# Side-chain substitutions in a nanobody against a SAP domain-containing protein

The target, a SAP domain-containing protein from Flavobacteriaceae: MNKVYKYQTDFDQIKNICNCPQSEYFEYSEKESFRFVFSDNAHPNNFLPPAKINPKRFLSKSELERCEALGLSMYGKKSGAIDKFNDLIATFKNFKKVIGTHIAIGIIEKEDGHITDEDEITHFDMYEFKDIDLSKKFNIIEEL

The starting nanobody: EVQLVESGGGLVQAGGSLRLSCVASGITLGKGMYAWYRQPPGNERDWVATIVRDDTYYADSVKGRFTVSRDNAKNTLYLQMNSLEPEDTATYYCWDKENQIWGQGTLVTVSS

In silico complex, binder last:
Amino acid sequence: MNKVYKYQTDFDQIKNICNCPQSEYFEYSEKESFRFVFSDNAHPNNFLPPAKINPKRFLSKSELERCEALGLSMYGKKSGAIDKFNDLIATFKNFKKVIGTHIAIGIIEKEDGHITDEDEITHFDMYEFKDIDLSKKFNIIEEL
Amino acid sequence: EVQLVESGGGLVQAGGSLRLSCVASGITLGKGMYAWYRQPPGNERDWVATIVRDDTYYADSVKGRFTVSRDNAKNTLYLQMNSLEPEDTATYYCWDKENQIWGQGTLVTVSS
């Protein structure tokens, strides 16, 4: 199958680290996933990674940080997303306007892209393949 | 051609009930994720409820009062609205995100 990432040209500019986005992805068939979104279905940031939302913010960051910022942040459990949201809003009161106002659920499939392993709050990064539109797979399930 | 058609709106007194229908054609509802949205007069569309397979989810303002259900034999989604309040006055839309299709909407007016 086609292994070209949606943001392959951005990845090609990250020259000094091996395996961006990563050499070994986490194997999966289908994965129930949770993501912060805004309630406006047409909101441009709902399914854009941070480096596409604000490219200038990442110009001075390390190559590892730039690579990670080309992934979509997702959570394996709703509770992990809520825990992260609470940490962020406790630190920066306006973060809701940046990160999202709702939680959406979707089921991603191995044909949609590669993912990283989950951390302790179930966060992982999703790297979409070319021609995939994950927005069609996610629907709002909770207000934040 | 995929179409969603809402019906069942109308004028109702506060505290009353209505059941909205969303009839689908060109798709089979049993496998998709679907949502109800509403647009109060002069305001943006707000999320109301989502159905994902057998699971249902509700906005805080409608929890306990509204219920989404699906009748696969009739290829229809329902929104049962109880204990209606004037703040529920809106045009109600069903939404199929996978196909990017909105219905035409049905107006619900709740009078005090």
């Amino acid at each position: 199958m086609n292994k070209v990432y949606k943001y392959q040209t951005d990845f090609d500019q990250i020259k000094n680290i091996c395996n961006c986005p990563q050499s070994e992805y986490f194997e999966y068939s289908e994965k129930e996933s949770f993501r912060f979104v805004f309630s406006d279905n047409a909101h441009p940031n709902n399914f854009l990674p941070p480096a596409k939302i604000n490219p200038k913010r990442f110009l001075s960051k390390s190559e590892l940080e730039r690579c990670e910022a080309l992934g979509l942040s997702m959570y394996g459990k709703k509770s992990g997303a809520i825990d992260k949201f609470n940490d962020l809003i406790a630190t920066f009161k306006n973060f809701k306007k940046v990160i999202g106002t709702h939680i959406a659920i979707g089921i991603i499939e191995k044909e949609d892209g590669h993912i990283t392993d989950e951390d302790e709050i179930t966060h992982f990064d999703m790297y979409e393949f070319k021609d995939i539109d994950l927005s069609k797979k996610f629907n709002i399930i909770e207000e934040l | 051609e995929v179409q969603l058609v809402e019906s069942g709106g109308g004028l109702v007194q506060a505290g009353g009930s209505l059941r909205l229908s969303c009839v689908a054609s060109g798709i089979t509802l049993g496998k998709g994720m679907y949502a109800w949205y509403r647009q109060p007069p002069g305001n943006e569309r707000d999320w109301v409820a989502t159905i994902v397979r057998d699971d249902t989810y509700y906005a805080d303002s409608v929890k306990g009062r509204f219920t989404v259900s699906r009748d696969n034999a009739k290829n229809t989604l329902y929104l049962q609205m109880n204990s209606l309040e004037p703040e529920d006055t809106a045009t109600y839309y069903c939404w199929d995100k996978e196909n990017q299709i909105w219905g035409q909407g049905t107006l619900v007016t709740v009078s005090s």

The site centres on the target's strand from Asn139 to Glu143, together with the preceding Ser135 to Phe138 and the nearby loop residue Asn41. At the start, the binder's CDR1, CDR2 and framework residue Trp47 lie against the strand, while CDR3 reaches Lys136 and Asn41. Residues are numbered sequentially along each chain, not by an antibody scheme.

All structures and binding effects here are computed, not measured in a laboratory. Each round substitutes binder residues in the working design, the best so far, and is compared with it.

1. Tyr57His, in CDR2, is predicted to be deleterious. Both rings rest against the target's Ile141, but histidine is smaller and more polar, so it probably covers this hydrophobic side chain less well. Tyr57 stays.

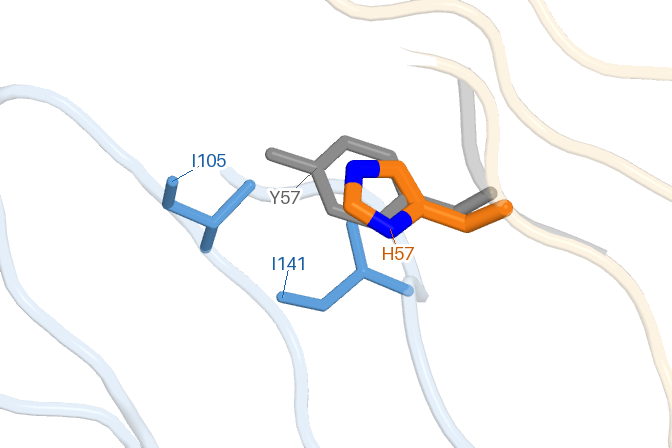
Tyr57His beside the target's Ile105 and Ile141, with the old side chain gray, the new one orange and target residues blue. Dashes in these pictures mark polar contacts in a single prediction; the description keeps to bonds found in a majority of the models.

2. Glu98Val, in CDR3, gives a large predicted loss. Either residue only grazes the target's Lys136, and the binder's Lys97 even gains contact with the target's Phe138. The contacts do not explain the loss, though removing a negative charge near a lysine may contribute.

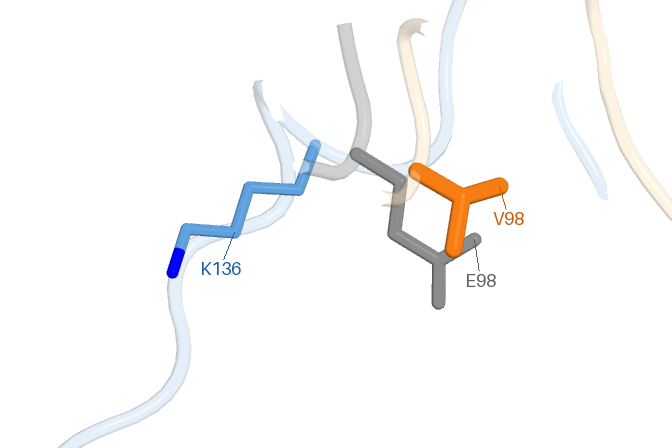
Glu98Val and the target's Lys136.

3. With Ala59Glu, in CDR2, predicted affinity is far lower. Alanine sits at the fringe of the target's Glu143, while the variant cannot be placed reliably on the target. A longer, acidic side chain may be repelled by Glu143, which already has the binder's Asp60 close by.

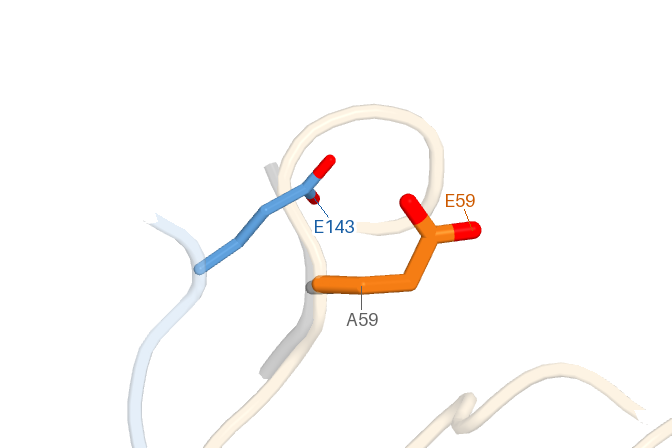
Ala59Glu and the target's Glu143.

4. Lys97Asn, in CDR3, is predicted to be beneficial. Lysine hydrogen-bonds to the target's Asn41 and Phe138 backbone and lies against Lys136 and Asn139. Asparagine gives up Asn41, stays against Asn139, and bonds to the backbone of both Lys136 and Phe138. A short, neutral amide plausibly suits these backbone groups, and it avoids placing a positive charge beside Lys136. Asn97 enters the working design.

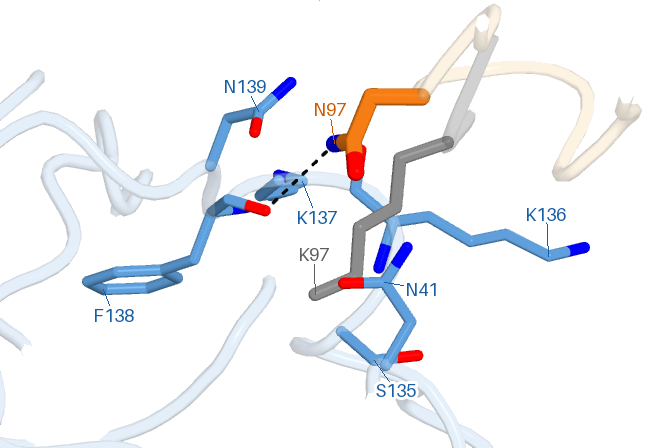
Lys97Asn with the target's Asn41 and Ser135 to Asn139.

5. Leu29Ile, in CDR1, is predicted to be neutral. Neither isomer makes lasting contact with the target, which fits the lack of effect. Leu29 remains.

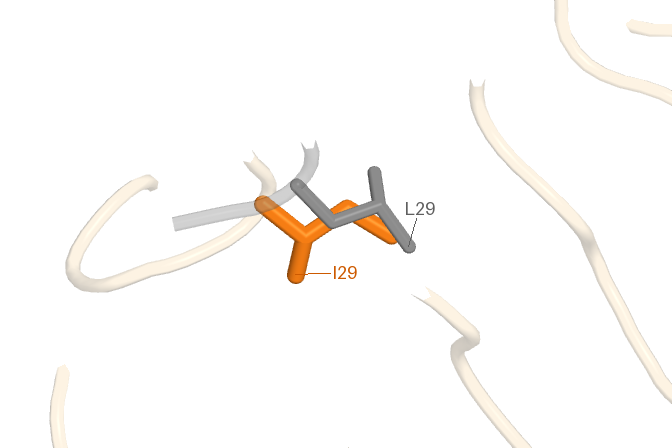
Leu29Ile, with no target residue near enough to be drawn.

6. Met33Ser, in CDR1, brings a predicted gain. Methionine simply leans on the target's Asn139, whereas serine hydrogen-bonds to it, and the binder's Val52 takes over from Thr50 in packing against that residue. A small hydroxyl group seems a better partner for the polar amide than a long hydrophobic chain. Ser33 is carried forward.

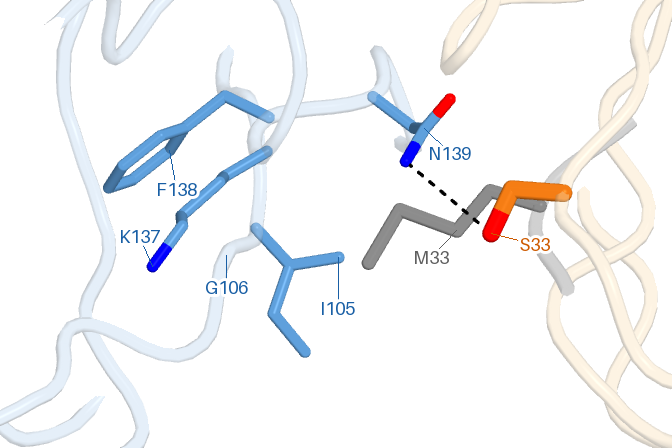
Met33Ser with the target's Ile105, Gly106 and Lys137 to Asn139.

7. The reversion Asn97Lys is predicted to bind worse. In the working design, Asn97 bonds to the target backbone at Ser135, Lys136 and Phe138. Lysine keeps the Phe138 bond but only packs against Ser135 and Lys136. The binder's Trp47 gains a bond to the target's Ile140 backbone, but Ser33 and Val52 lose their interactions with Asn139. The preference for asparagine thus holds with serine at position 33.

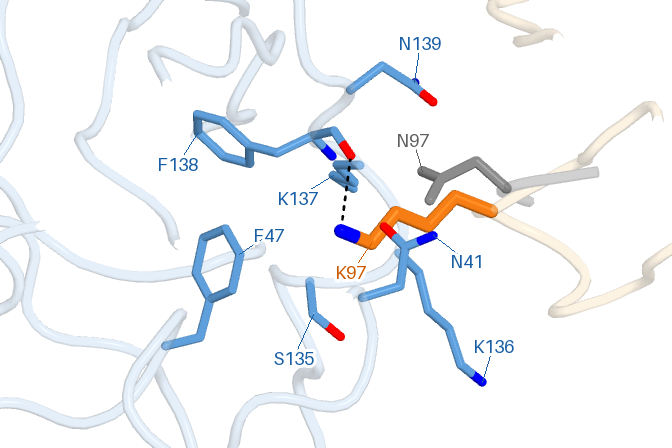
Asn97Lys with the target's Asn41, Phe47 and Ser135 to Asn139.

8. Asn97Leu leads to a predicted loss. Leucine lies along the target from Lys136 to Asn139 but makes none of asparagine's backbone hydrogen bonds, and the binder's Tyr37 loses its bond to the target's Asn41. Since the two side chains are similar in size, the amide's polarity is probably what matters.

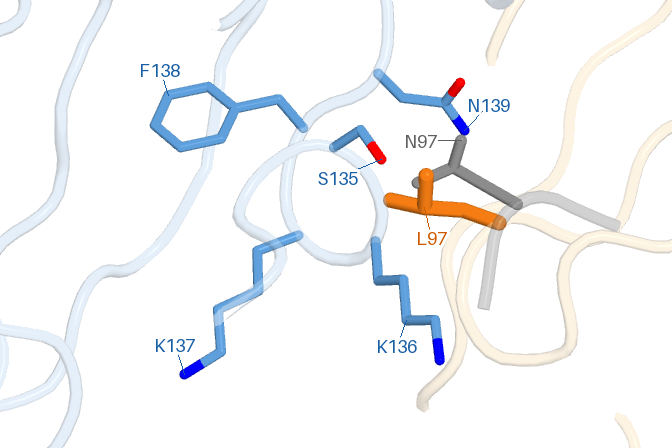
Asn97Leu with the target's Ser135 to Asn139.

9. Predicted affinity is lower with Ser33Ile. Isoleucine touches the target's Asn139 without hydrogen-bonding to it, and the binder's Val52 loses contact there. New bonds from the binder's Tyr37 and Thr50 to Asn139, and from Trp47 to the Ile140 backbone, evidently do not compensate. More hydrogen bonds elsewhere need not mean a better design.

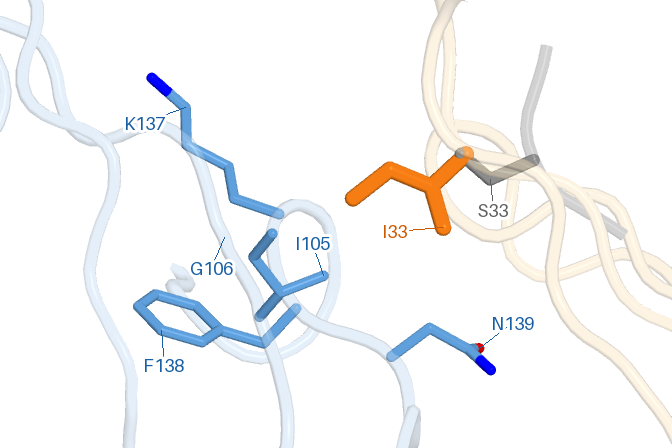
Ser33Ile with the target's Ile105, Gly106 and Lys137 to Asn139.

10. Ser33Thr is predicted to be deleterious. Threonine retains a hydroxyl, yet it only packs against the target's Asn139, and the Val52 contact again disappears. Its extra methyl may keep the hydroxyl from lining up, suggesting that position 33 needs small size as well as polarity. Ser33 stays.

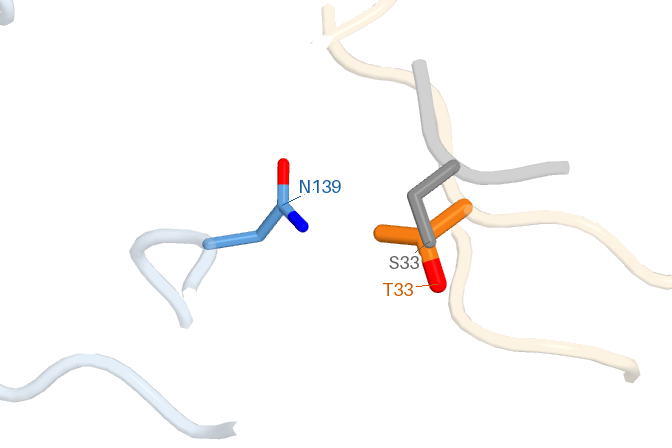
Ser33Thr and the target's Asn139.

11. Thr50Tyr in CDR2 and Gln100Glu in CDR3 are together predicted to bind far worse. Beforehand, Thr50 bonds to the target's Ile140 backbone and Gln100 rests on Lys136; afterwards, no dependable binding arrangement emerges. A bulky ring could crowd the strand, but the two substitutions cannot be judged separately.

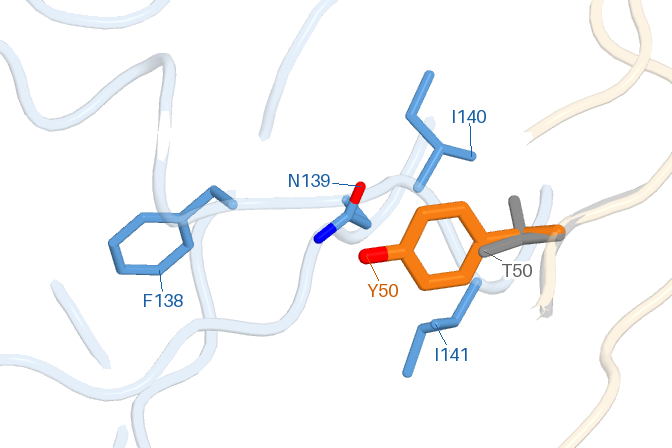
Thr50Tyr, with the variant laid onto the earlier design's pose, beside the target's Phe138 to Ile141.

12. Gln100Tyr gives a predicted loss. Tyrosine trades glutamine's contact with the target's Lys136 for a hydrogen bond to the Asn41 backbone. Meanwhile the binder's Ser33 loses its bond to Asn139, and Val52 and Asn97 stop packing against it. The new bond appears to cost more around Asn139 than it returns.

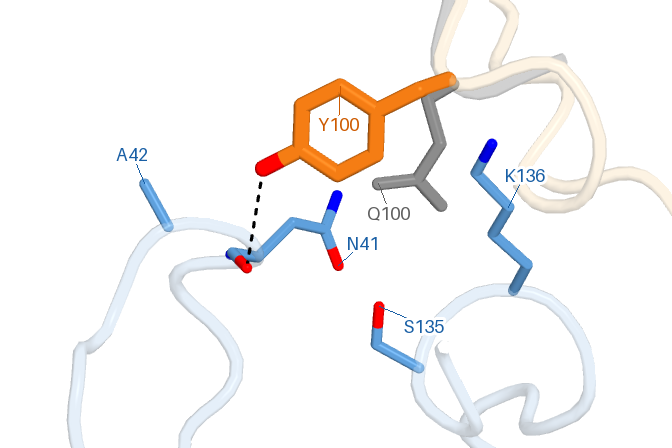
Gln100Tyr with the target's Asn41, Ala42, Ser135 and Lys136.

13. Tyr34Arg in CDR1, combined with Tyr58Phe in CDR2, is predicted to bind better. Neither tyrosine has a stable target contact, nor does Phe58, and Arg34 only brushes the target's Asn139. The interface shifts elsewhere: the binder's Ser33 adds a bond to Asn139 through its own backbone, Trp47 bonds to the Ile140 backbone, and Thr50 packs against Ile141. Val52 leaves Asn139, and Asn97 loses its bonds to Ser135 and Phe138. The benefit may be indirect, through better seating on the strand, and neither substitution can be credited alone. Both join the working design.

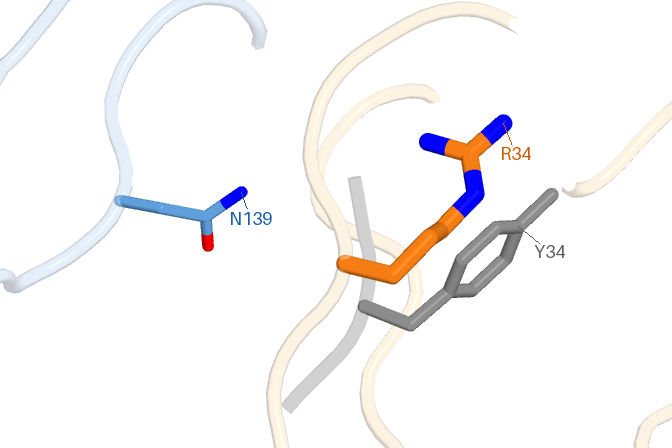
Tyr34Arg and the target's Asn139.

14. With Val52Ile, in CDR2, predicted affinity is lower. Both side chains only skim the target's Ile105 and Ile141. The binder's Trp47 picks up the target's Ser39 and His102, and Asn97 regains Ser135, but the Ser33, Trp47 and Thr50 interactions gained in round 13 vanish. The added bulk may nudge the binder out of its position on the strand.

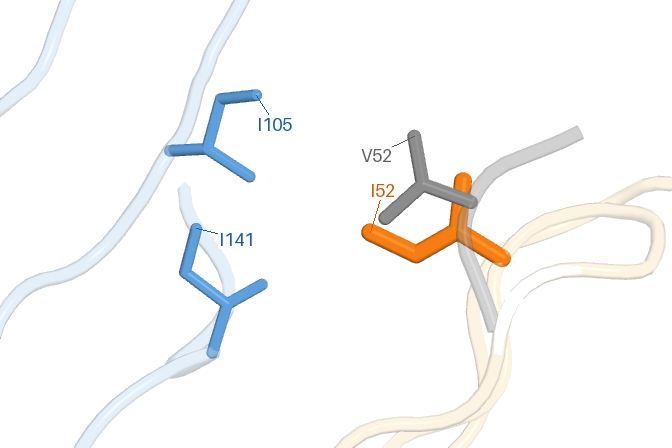
Val52Ile with the target's Ile105 and Ile141.

15. Asn97Gly is predicted to be deleterious. Asparagine now bonds to the target's Lys136 backbone and to Asn139, packing against both, whereas glycine hardly reaches them. The binder also loses Ser33's backbone bond to Asn139 and Thr50's contact with Ile141. Shortness alone is apparently insufficient here without the amide.

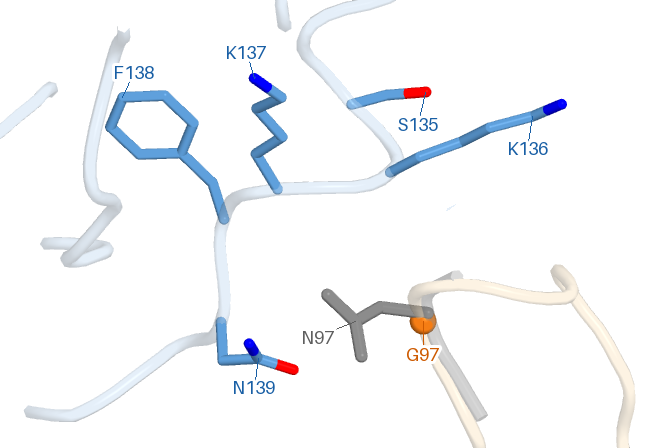
Asn97Gly with the target's Ser135 to Asn139.

16. Ser33Arg with Tyr57Met produces a large predicted loss. The pair replaces a serine hydrogen-bonded to the target's Asn139 and a ring resting on Ile141, and the resulting complex is too uncertain for contacts to be read. Arginine's bulk would fit the pattern at position 33, but methionine may share the responsibility.

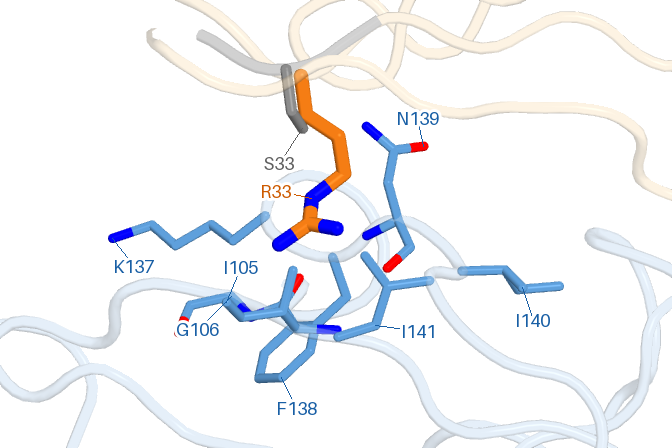
Ser33Arg, with the variant laid onto the earlier design's pose, beside the target's Ile105, Gly106 and Lys137 to Ile141.

17. Arg53Leu in CDR2 plus Glu98Ala in CDR3 is predicted to bind worse. Position 53 has no persistent target contact with either residue, and position 98 remains at the edge of the target's Lys136. The binder's Asn97 recovers its bond to the Phe138 backbone, but Ser33's backbone bond and Thr50's packing on Ile141 are lost. Removing the acid could matter, as in round 2, although this pair does not isolate it.

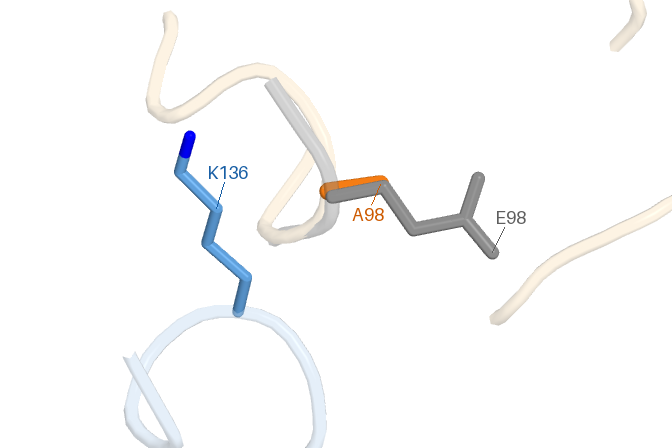
Glu98Ala and the target's Lys136.

18. Glu98Tyr results in a predicted loss. Tyrosine makes as little contact with the target's Lys136 as glutamate does, while the binder's Thr50 shifts its packing from Ile141 to Asn139. Every replacement tried at position 98 removes the negative charge, which suggests an electrostatic role, though no salt bridge is seen. Glu98 stays.

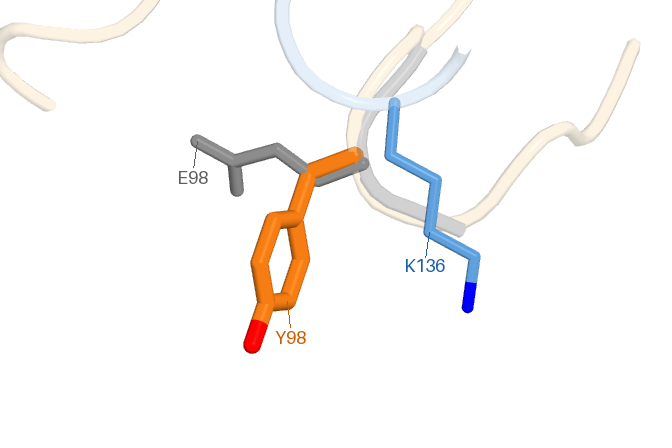
Glu98Tyr and the target's Lys136.

The best design overall is that of round 13, carrying Met33Ser, Tyr34Arg, Tyr58Phe and Lys97Asn. It is predicted to bind far better than the starting nanobody, and its interface is modelled with confidence.

Its sequence: EVQLVESGGGLVQAGGSLRLSCVASGITLGKGSRAWYRQPPGNERDWVATIVRDDTYFADSVKGRFTVSRDNAKNTLYLQMNSLEPEDTATYYCWDNENQIWGQGTLVTVSS

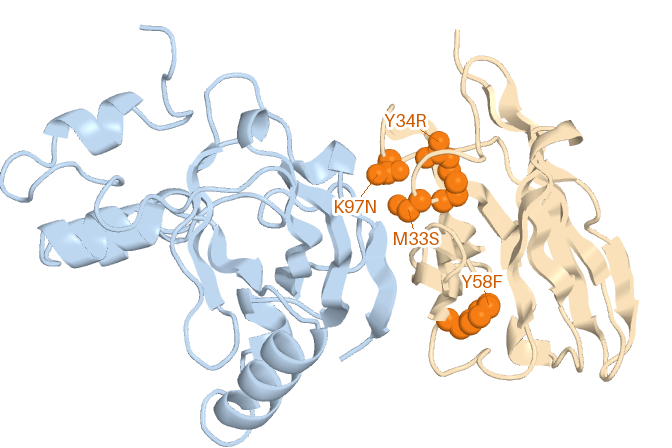
The final complex, with the target pale blue, the binder pale orange and the side chains that differ from the start as orange spheres.

For this target, the predictions favor compact polar side chains around Asn139 and the backbone preceding it: serine at binder position 33 and asparagine at 97. Further along the strand they favor aromatic cover, with the binder's Trp47 across the target's Ile140 to Glu143 and Tyr57 on Ile141, while Thr50 bonds to the Ile140 backbone. The binder's Tyr37 and Trp95 meet the target's Asn41, and Asp60 bonds through its backbone to Glu143, though none of these, nor Trp47, is varied. Near the target's Lys136, the binder's Gln100 and Glu98 are worth keeping, and elsewhere Arg34 and Phe58 are favored as a pair.

The predictions argue against larger or hydrophobic residues at binder position 33, lysine, leucine or glycine at 97, histidine at 57, extra bulk at 52, tyrosine at 100, and an acid at 59 beside the target's Glu143.